An exposed β-strand beside a patch of greasy side chains poses a double chemical problem: a binder must supply backbone hydrogen bonds in the proper register while covering an uneven nonpolar surface. Here that site belongs to a bacterial AsnC family transcriptional regulator, and the binder is a 90-residue miniprotein. Every structure and binding effect described here is computed, not measured.

Target sequence: MNAQIDLDAIDRRILRALQSDGRMTYDQLASEVQLSASATLRRVKRLEDAGIIAGYVALVPPERVGLGLTAYLNVRLEKHTEIHKRNPMDLFRAAVQAWPEVVECVALTGEMDYLLRVVVEDMAHYSRFIMDTLLKHPSVEDCKTSFVLDRVKNTTAVPV

Starting binder: SREERRKRRNRRILAAQLRYLARVDPGARPHVRAIEPEDVDKIRQVSLAINHKKAIVTLVTSDGDEFIYTSKNFDSVFEFLGVLLGLPLS

Predicted complex (target, then binder):
């Protein structure tokens, strides 16, 4: 799209800095990118207005708040038939929005329909989620879970 | 040492739970060979395939060995996984 904003080298340095520390002051950021505070402010506001900076959030390690088990779930849905008026995919997409245990849900190519990232307290919490929530959903046929044993790399930053 | 005694106890607990699972659900028998206590320290992957009918647990070791158990007793499977994932696996 020709209306896309081109990122220059200073914009990219701003984005790299803010992805490391979203609480930098404009003075700190200006020093980092070698601009005035006012010029830096204008660039940051442009990136925010364009949606290139979508927002700022705190990062909370789940284990620090009692959520000691992370798992990735490959979910297969039942096939859509003309007997069912509602598409199983549409039903599942709507339901997953309400599941607080699910922190990410993506549709994937391949034999499984969705990949969920699930964060829970422990195995007991996981078992309740599986039996009382996921497998109870009428669209869900089966699930394959891989449990996270070690978090080798975990970053929210994207390369710019 | 206390760490060595703890590891031996955890291995015995896990092996006992797998033997219990195999006894209460004949379909939970290992597909290749039974896991031994010394294999537990080598586990590097843990997965569960589950639907309304059955659960399949797959354990993979650092040596590349696979231990696959099928069970219809979900509570026993969840209990086993709770013990396993509570161990300090490397």

Initially, the binder's first strand pairs with the target's, with backbone hydrogen bonds from binder Val46, Leu48 and Ile50 to target Phe147, Thr145 and Cys143, respectively. The binder's fourth helix lays Phe74, Phe78, Leu81 and Leu85 across a surface formed by target Met123, Tyr126, Ser127, Met131 and Phe147. Residues numbered above 90 always belong to the target. Each mutant is made from the template, meaning the best design so far.

Gln45→Ile, Phe78→Val and Leu81→Phe in the binder are together expected to lower affinity for the target sharply. No reliable bound structure emerges. In the template, Phe78 covers Met123, Tyr126, Ser127 and Met131, and Leu81 meets Met123 and Phe147. Shrinking one helix residue while enlarging the other may spoil that fit, although the strand mutation could also contribute. The template stays.

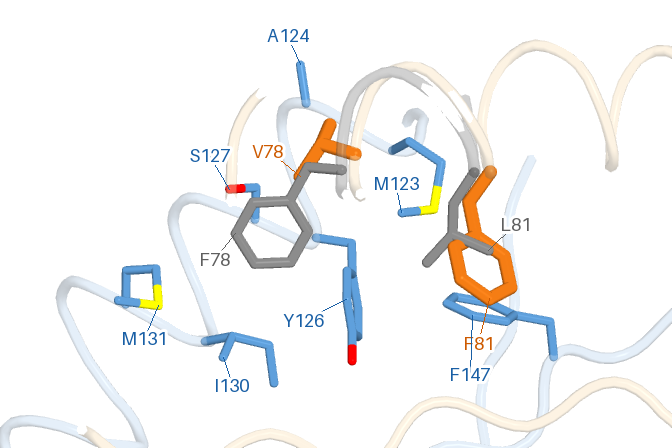
Phe78→Val and Leu81→Phe near target Met123, Tyr126, Met131 and Phe147, with old side chains gray, new ones orange and target residues blue. The close-ups each come from a single predicted structure, whose polar contacts are dashed; the text follows the consensus of the predictions, so the two can differ.

There is reason to expect that Gly27→Ala with Ala49→Thr makes binding neither stronger nor weaker. Position 27, in the second helix, has no lasting contact with the target. On the strand, Ala49 rests against Lys144, whereas threonine only grazes Cys143 and Lys144. This mutant is set aside.

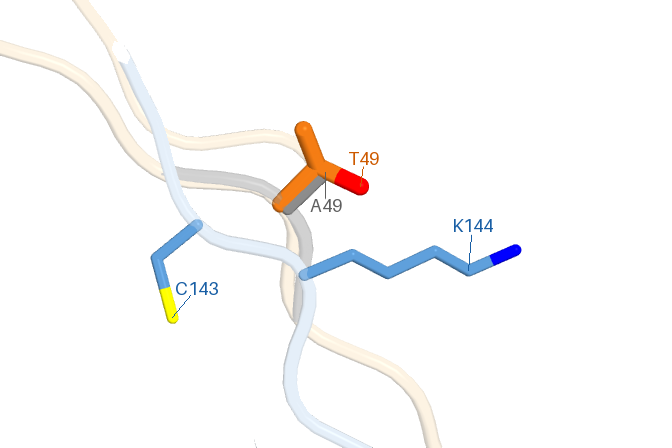
Ala49→Thr beside target Cys143 and Lys144.

In terms of predicted binding, Arg19→Ala with Ala49→Thr is an improvement over the template. Thr49 leans on Lys144 as alanine did, and position 19, in the first helix, engages the target in neither form. The contacts do not explain the gain, though the previous mutant suggests that threonine alone is not enough. Both mutations enter the template.

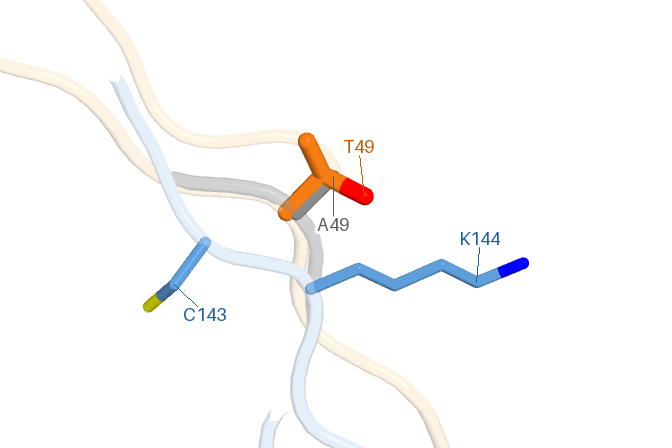
Ala49→Thr in this mutant, with target Cys143 and Lys144.

For the mutant combining His31→Leu, Ala34→Ser and Pro88→Leu, the computed result is a gain in binding over the template. Positions 31 and 34, in the second helix, form no persistent contacts. Leu88, in the fourth helix, reaches Leu149, which proline did not, while Thr49 loosens from Lys144. Leucine plausibly buries more nonpolar surface and suits a helix better than proline, but its effect is not isolated. All three are carried forward.

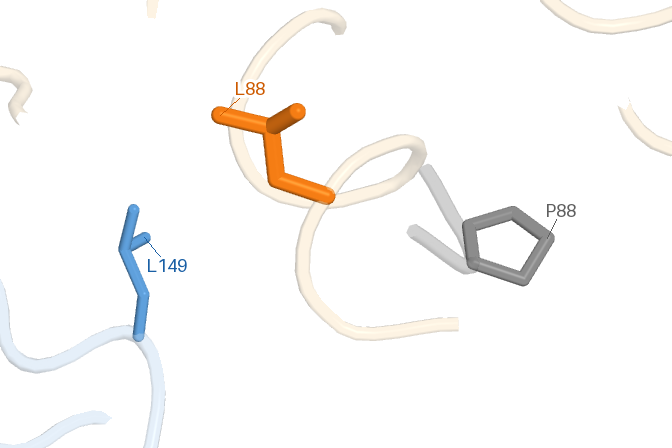
Pro88→Leu beside target Leu149, with the old binder superimposed on the new pose.

The binding prediction for Ile43→Val with Phe78→Ile is a loss. Loop position 43 skims Leu149 either way. Ile78 retains Met123, Tyr126 and Ser127 but no longer reaches Met131. Contacts appear between Leu48 and Phe147, Ile50 and Met131, and Leu85 and Met123, yet these apparently cannot replace the broad aromatic ring. Neither mutation is kept.

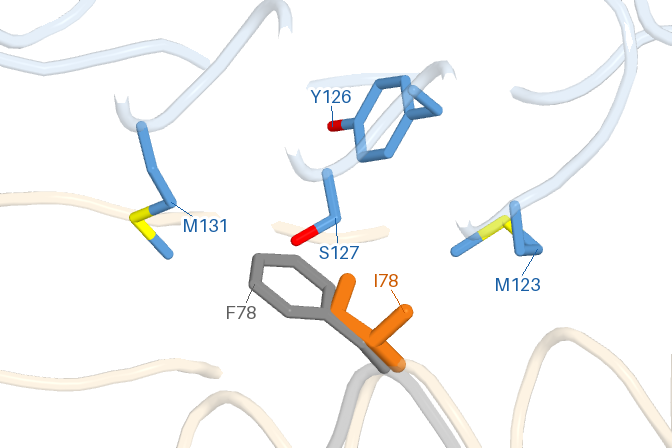
Phe78→Ile among target Met123, Tyr126, Ser127 and Met131.

Val46→Met and Asn51→Leu are expected to lower affinity. Met46 still touches Phe147 but loses the backbone hydrogen bond, perhaps because methionine favors a strand less than β-branched valine does. In the loop, Leu51 replaces a polar neighbor of charged Asp142 with a greasy one. Among other shifts, binder His52 loses its hydrogen bond to the Leu135 backbone. Either mutation could be responsible, and both are dropped.

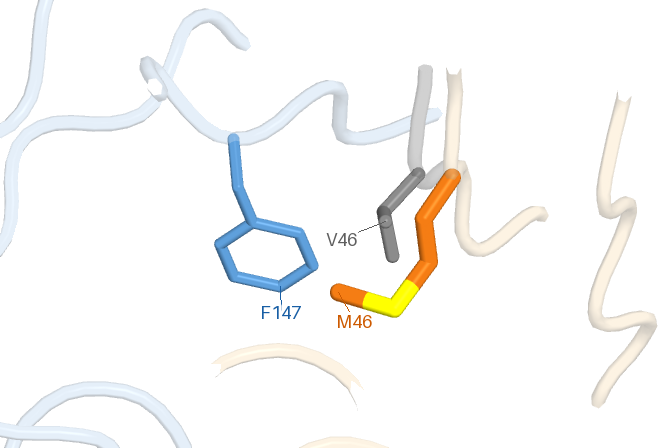
Val46→Met next to target Phe147.

There is reason to expect that Ile50→Arg with Leu85→Ile makes binding much weaker. Ile50 nestles against Ile130 and Leu135. Arginine preserves the backbone bond to Cys143 but lies against Met131 and Leu135, where its charge is probably costly to accommodate. The adjoining loop loses its Asp142 contact and its hydrogen bond to Leu135, and Phe74 leaves Met131. Ile85 still meets Phe147, making arginine the likelier cause. The template is unchanged.

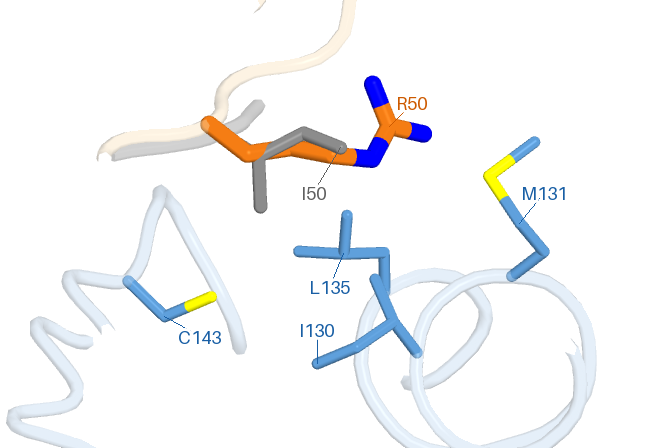
Ile50→Arg with target Ile130, Met131, Leu135 and Cys143.

In modelled binding, Leu48→Val with Gly82→Ala is neither a gain nor a loss. Val48 keeps the backbone bond to Thr145 and exchanges contact with Tyr126 for Phe147, while Ala82 in the fourth helix settles against Met123, which glycine only brushed. Thr49 regains Lys144, and the His52 hydrogen bond moves to the Val140 backbone. These trades may cancel out, and neither mutation is adopted.

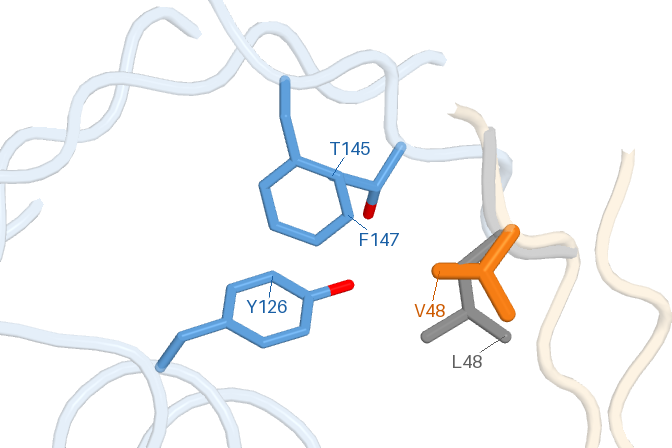
Leu48→Val with target Tyr126, Thr145 and Phe147.

When Ser47→Asn, Thr49→His and Phe78→Ala are examined together, the predicted result is a loss of binding. Two strand positions that scarcely engaged the target now form hydrogen bonds, Asn47 to Ser146 and His49 to Asp142. Ala78, however, only grazes Met123 and Ser127. Exposed hydrogen bonds compete with water, so they probably cannot repay the loss of a large buried side chain. The template stands.

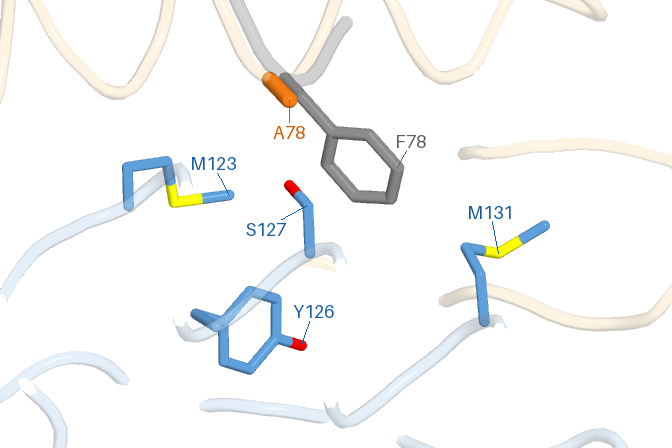
Phe78→Ala facing target Met123, Tyr126, Ser127 and Met131.

The computed binding call for Leu48→Val, Phe74→Pro and Leu81→Asp is a large loss. Pro74 still touches Met131, and Asp81 still touches Met123 and Phe147, but proximity need not be favorable: proline can disrupt a helix, and aspartate brings charge into a nonpolar patch. Val46 also lets go of Phe147, backbone bond included. Since Val48 is tolerated alongside Ala82, the helix mutations are the main suspects. None is retained.

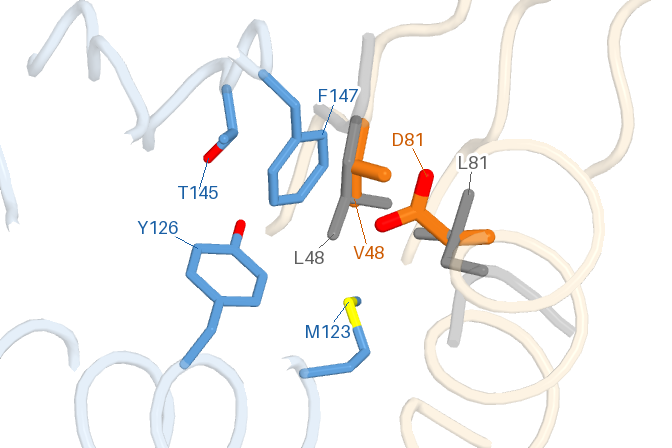
Leu48→Val and Leu81→Asp near target Met123, Tyr126, Thr145 and Phe147.

Ser47→Glu and Leu81→Phe in the binder are expected to reduce affinity. Glu47 gains contact with oppositely charged Lys144, and Phe81 keeps leucine's partners, Met123 and Phe147. However, Val46 loses both its packing and its backbone bond with Phe147, and Phe78 shifts from Met123 to Ile130. The larger ring may wedge its neighbors out of place. The mutant is discarded.

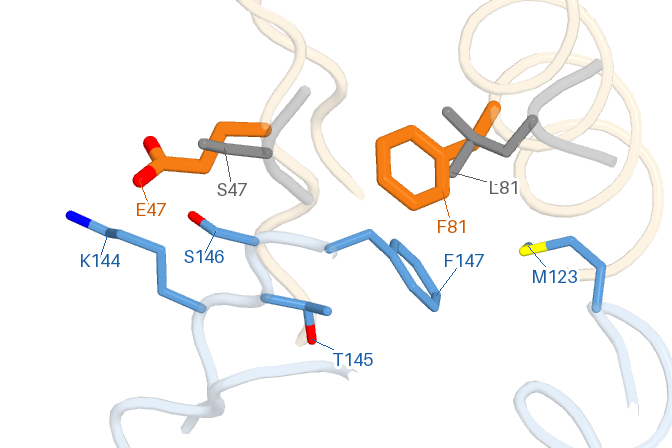
Leu81→Phe and Ser47→Glu with target Met123, Lys144, Ser146 and Phe147.

There is reason to expect that Ile50→Met with Leu81→Arg weakens binding greatly. The binder cannot be placed with confidence, so its new contacts are unknown. A long, charged arginine seems ill suited to leucine's place by Met123 and Phe147, though methionine may also disturb the fit at Ile130 and Leu135. The template remains as it is.

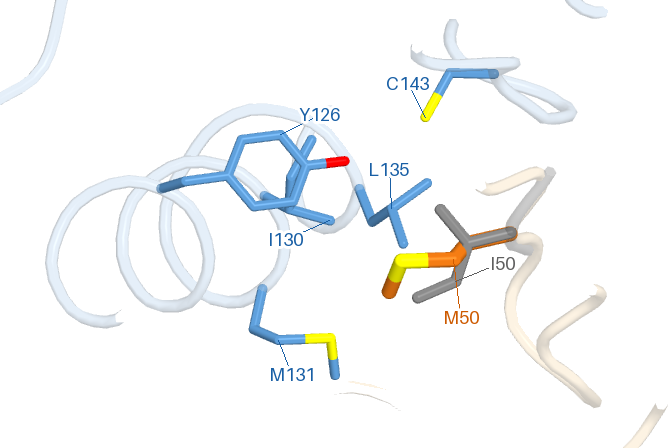
Ile50→Met near target Ile130, Met131, Leu135 and Cys143.

In terms of predicted binding, Ser47→Val, Leu48→Tyr and Asn51→Ser are a large step backward. Val47 gains Lys144, Tyr48 adds Phe147 while keeping Tyr126 and the bond to Thr145, and Ser51 largely withdraws from Asp142. These contacts hardly account for so large a loss, although tyrosine may be too bulky between the target's rings. All three are dropped.

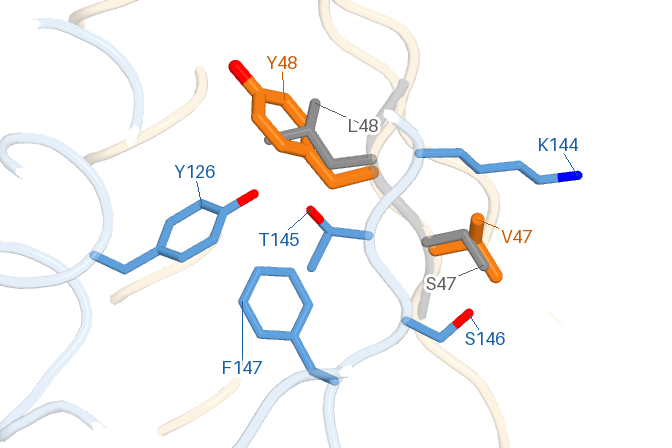
Leu48→Tyr and Ser47→Val with target Tyr126, Lys144, Thr145 and Phe147.

For the Gln45→His, Leu48→Phe and Leu85→Pro mutant, the modelled result is a severe loss of binding. There is no dependable complex to inspect. Proline may distort the helix where Leu85 meets Phe147, and a ring at position 48 may crowd Tyr126, but the effects cannot be separated. The template stays.

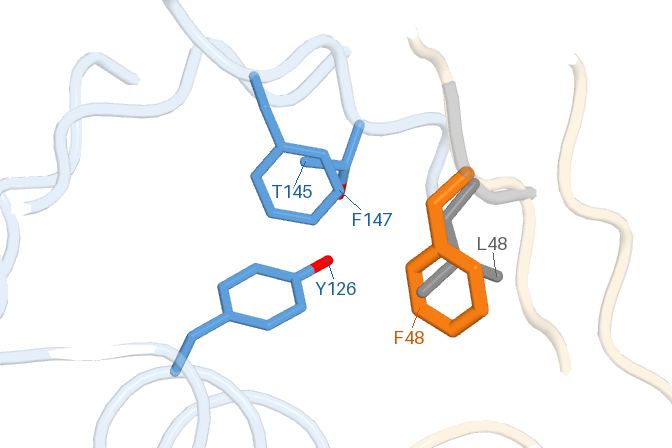
Leu48→Phe near target Tyr126, Thr145 and Phe147.

The predicted binding call for Gly27→Ala with Pro30→Asp is a gain. Both lie in the second helix and have no steady contact with the target before or after, so the interface offers no explanation. Replacing glycine and proline may stabilize that helix. Gly27→Ala also appears in an earlier neutral mutant, which hints at Asp30 or the combination, though the backgrounds differ. Both mutations are kept.

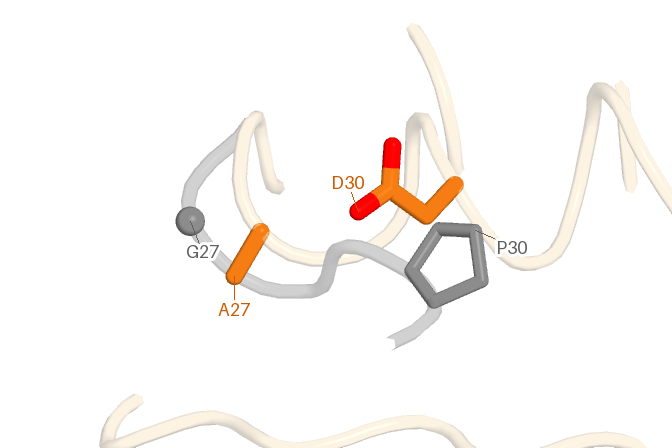
Gly27→Ala and Pro30→Asp, with no target residue near enough to be drawn.

This last mutant is the best design overall, with a confidently modelled interface and far better predicted binding than the start. It carries Arg19→Ala, Gly27→Ala, Pro30→Asp, His31→Leu, Ala34→Ser, Ala49→Thr and Pro88→Leu.

Final binder: SREERRKRRNRRILAAQLAYLARVDPAARDLVRSIEPEDVDKIRQVSLTINHKKAIVTLVTSDGDEFIYTSKNFDSVFEFLGVLLGLLLS

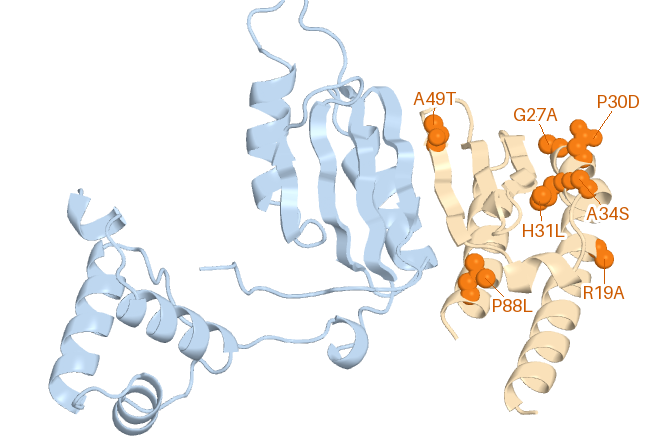
The final complex, with the target pale blue, the binder pale orange and side chains that differ from the start as orange spheres.

For this target, the predictions favor a binder strand whose positions 46, 48 and 50 pair with the backbone of Phe147, Thr145 and Cys143 and carry branched aliphatic side chains: valine at 46, leucine or possibly valine at 48, and isoleucine at 50. A polar loop follows, with Asn51 beside Asp142 and His52 hydrogen-bonded to the target backbone. On the fourth helix they favor phenylalanine at 74 and especially 78, over Met131, and leucine at 81 and 85, against Phe147. Leu85 also reaches target Leu69, while binder Leu88 and Leu89 extend the cover to Leu149.

Although the mutations come in combinations, the predictions disfavor designs with charge at 50 or 81, aromatic rings at 48 or 81, smaller residues at 78, or proline in the contacting helix. Added polar contacts do not appear to rescue damaged nonpolar packing. The predicted gains come with that core left intact and with changes at its rim or in the helices away from the target.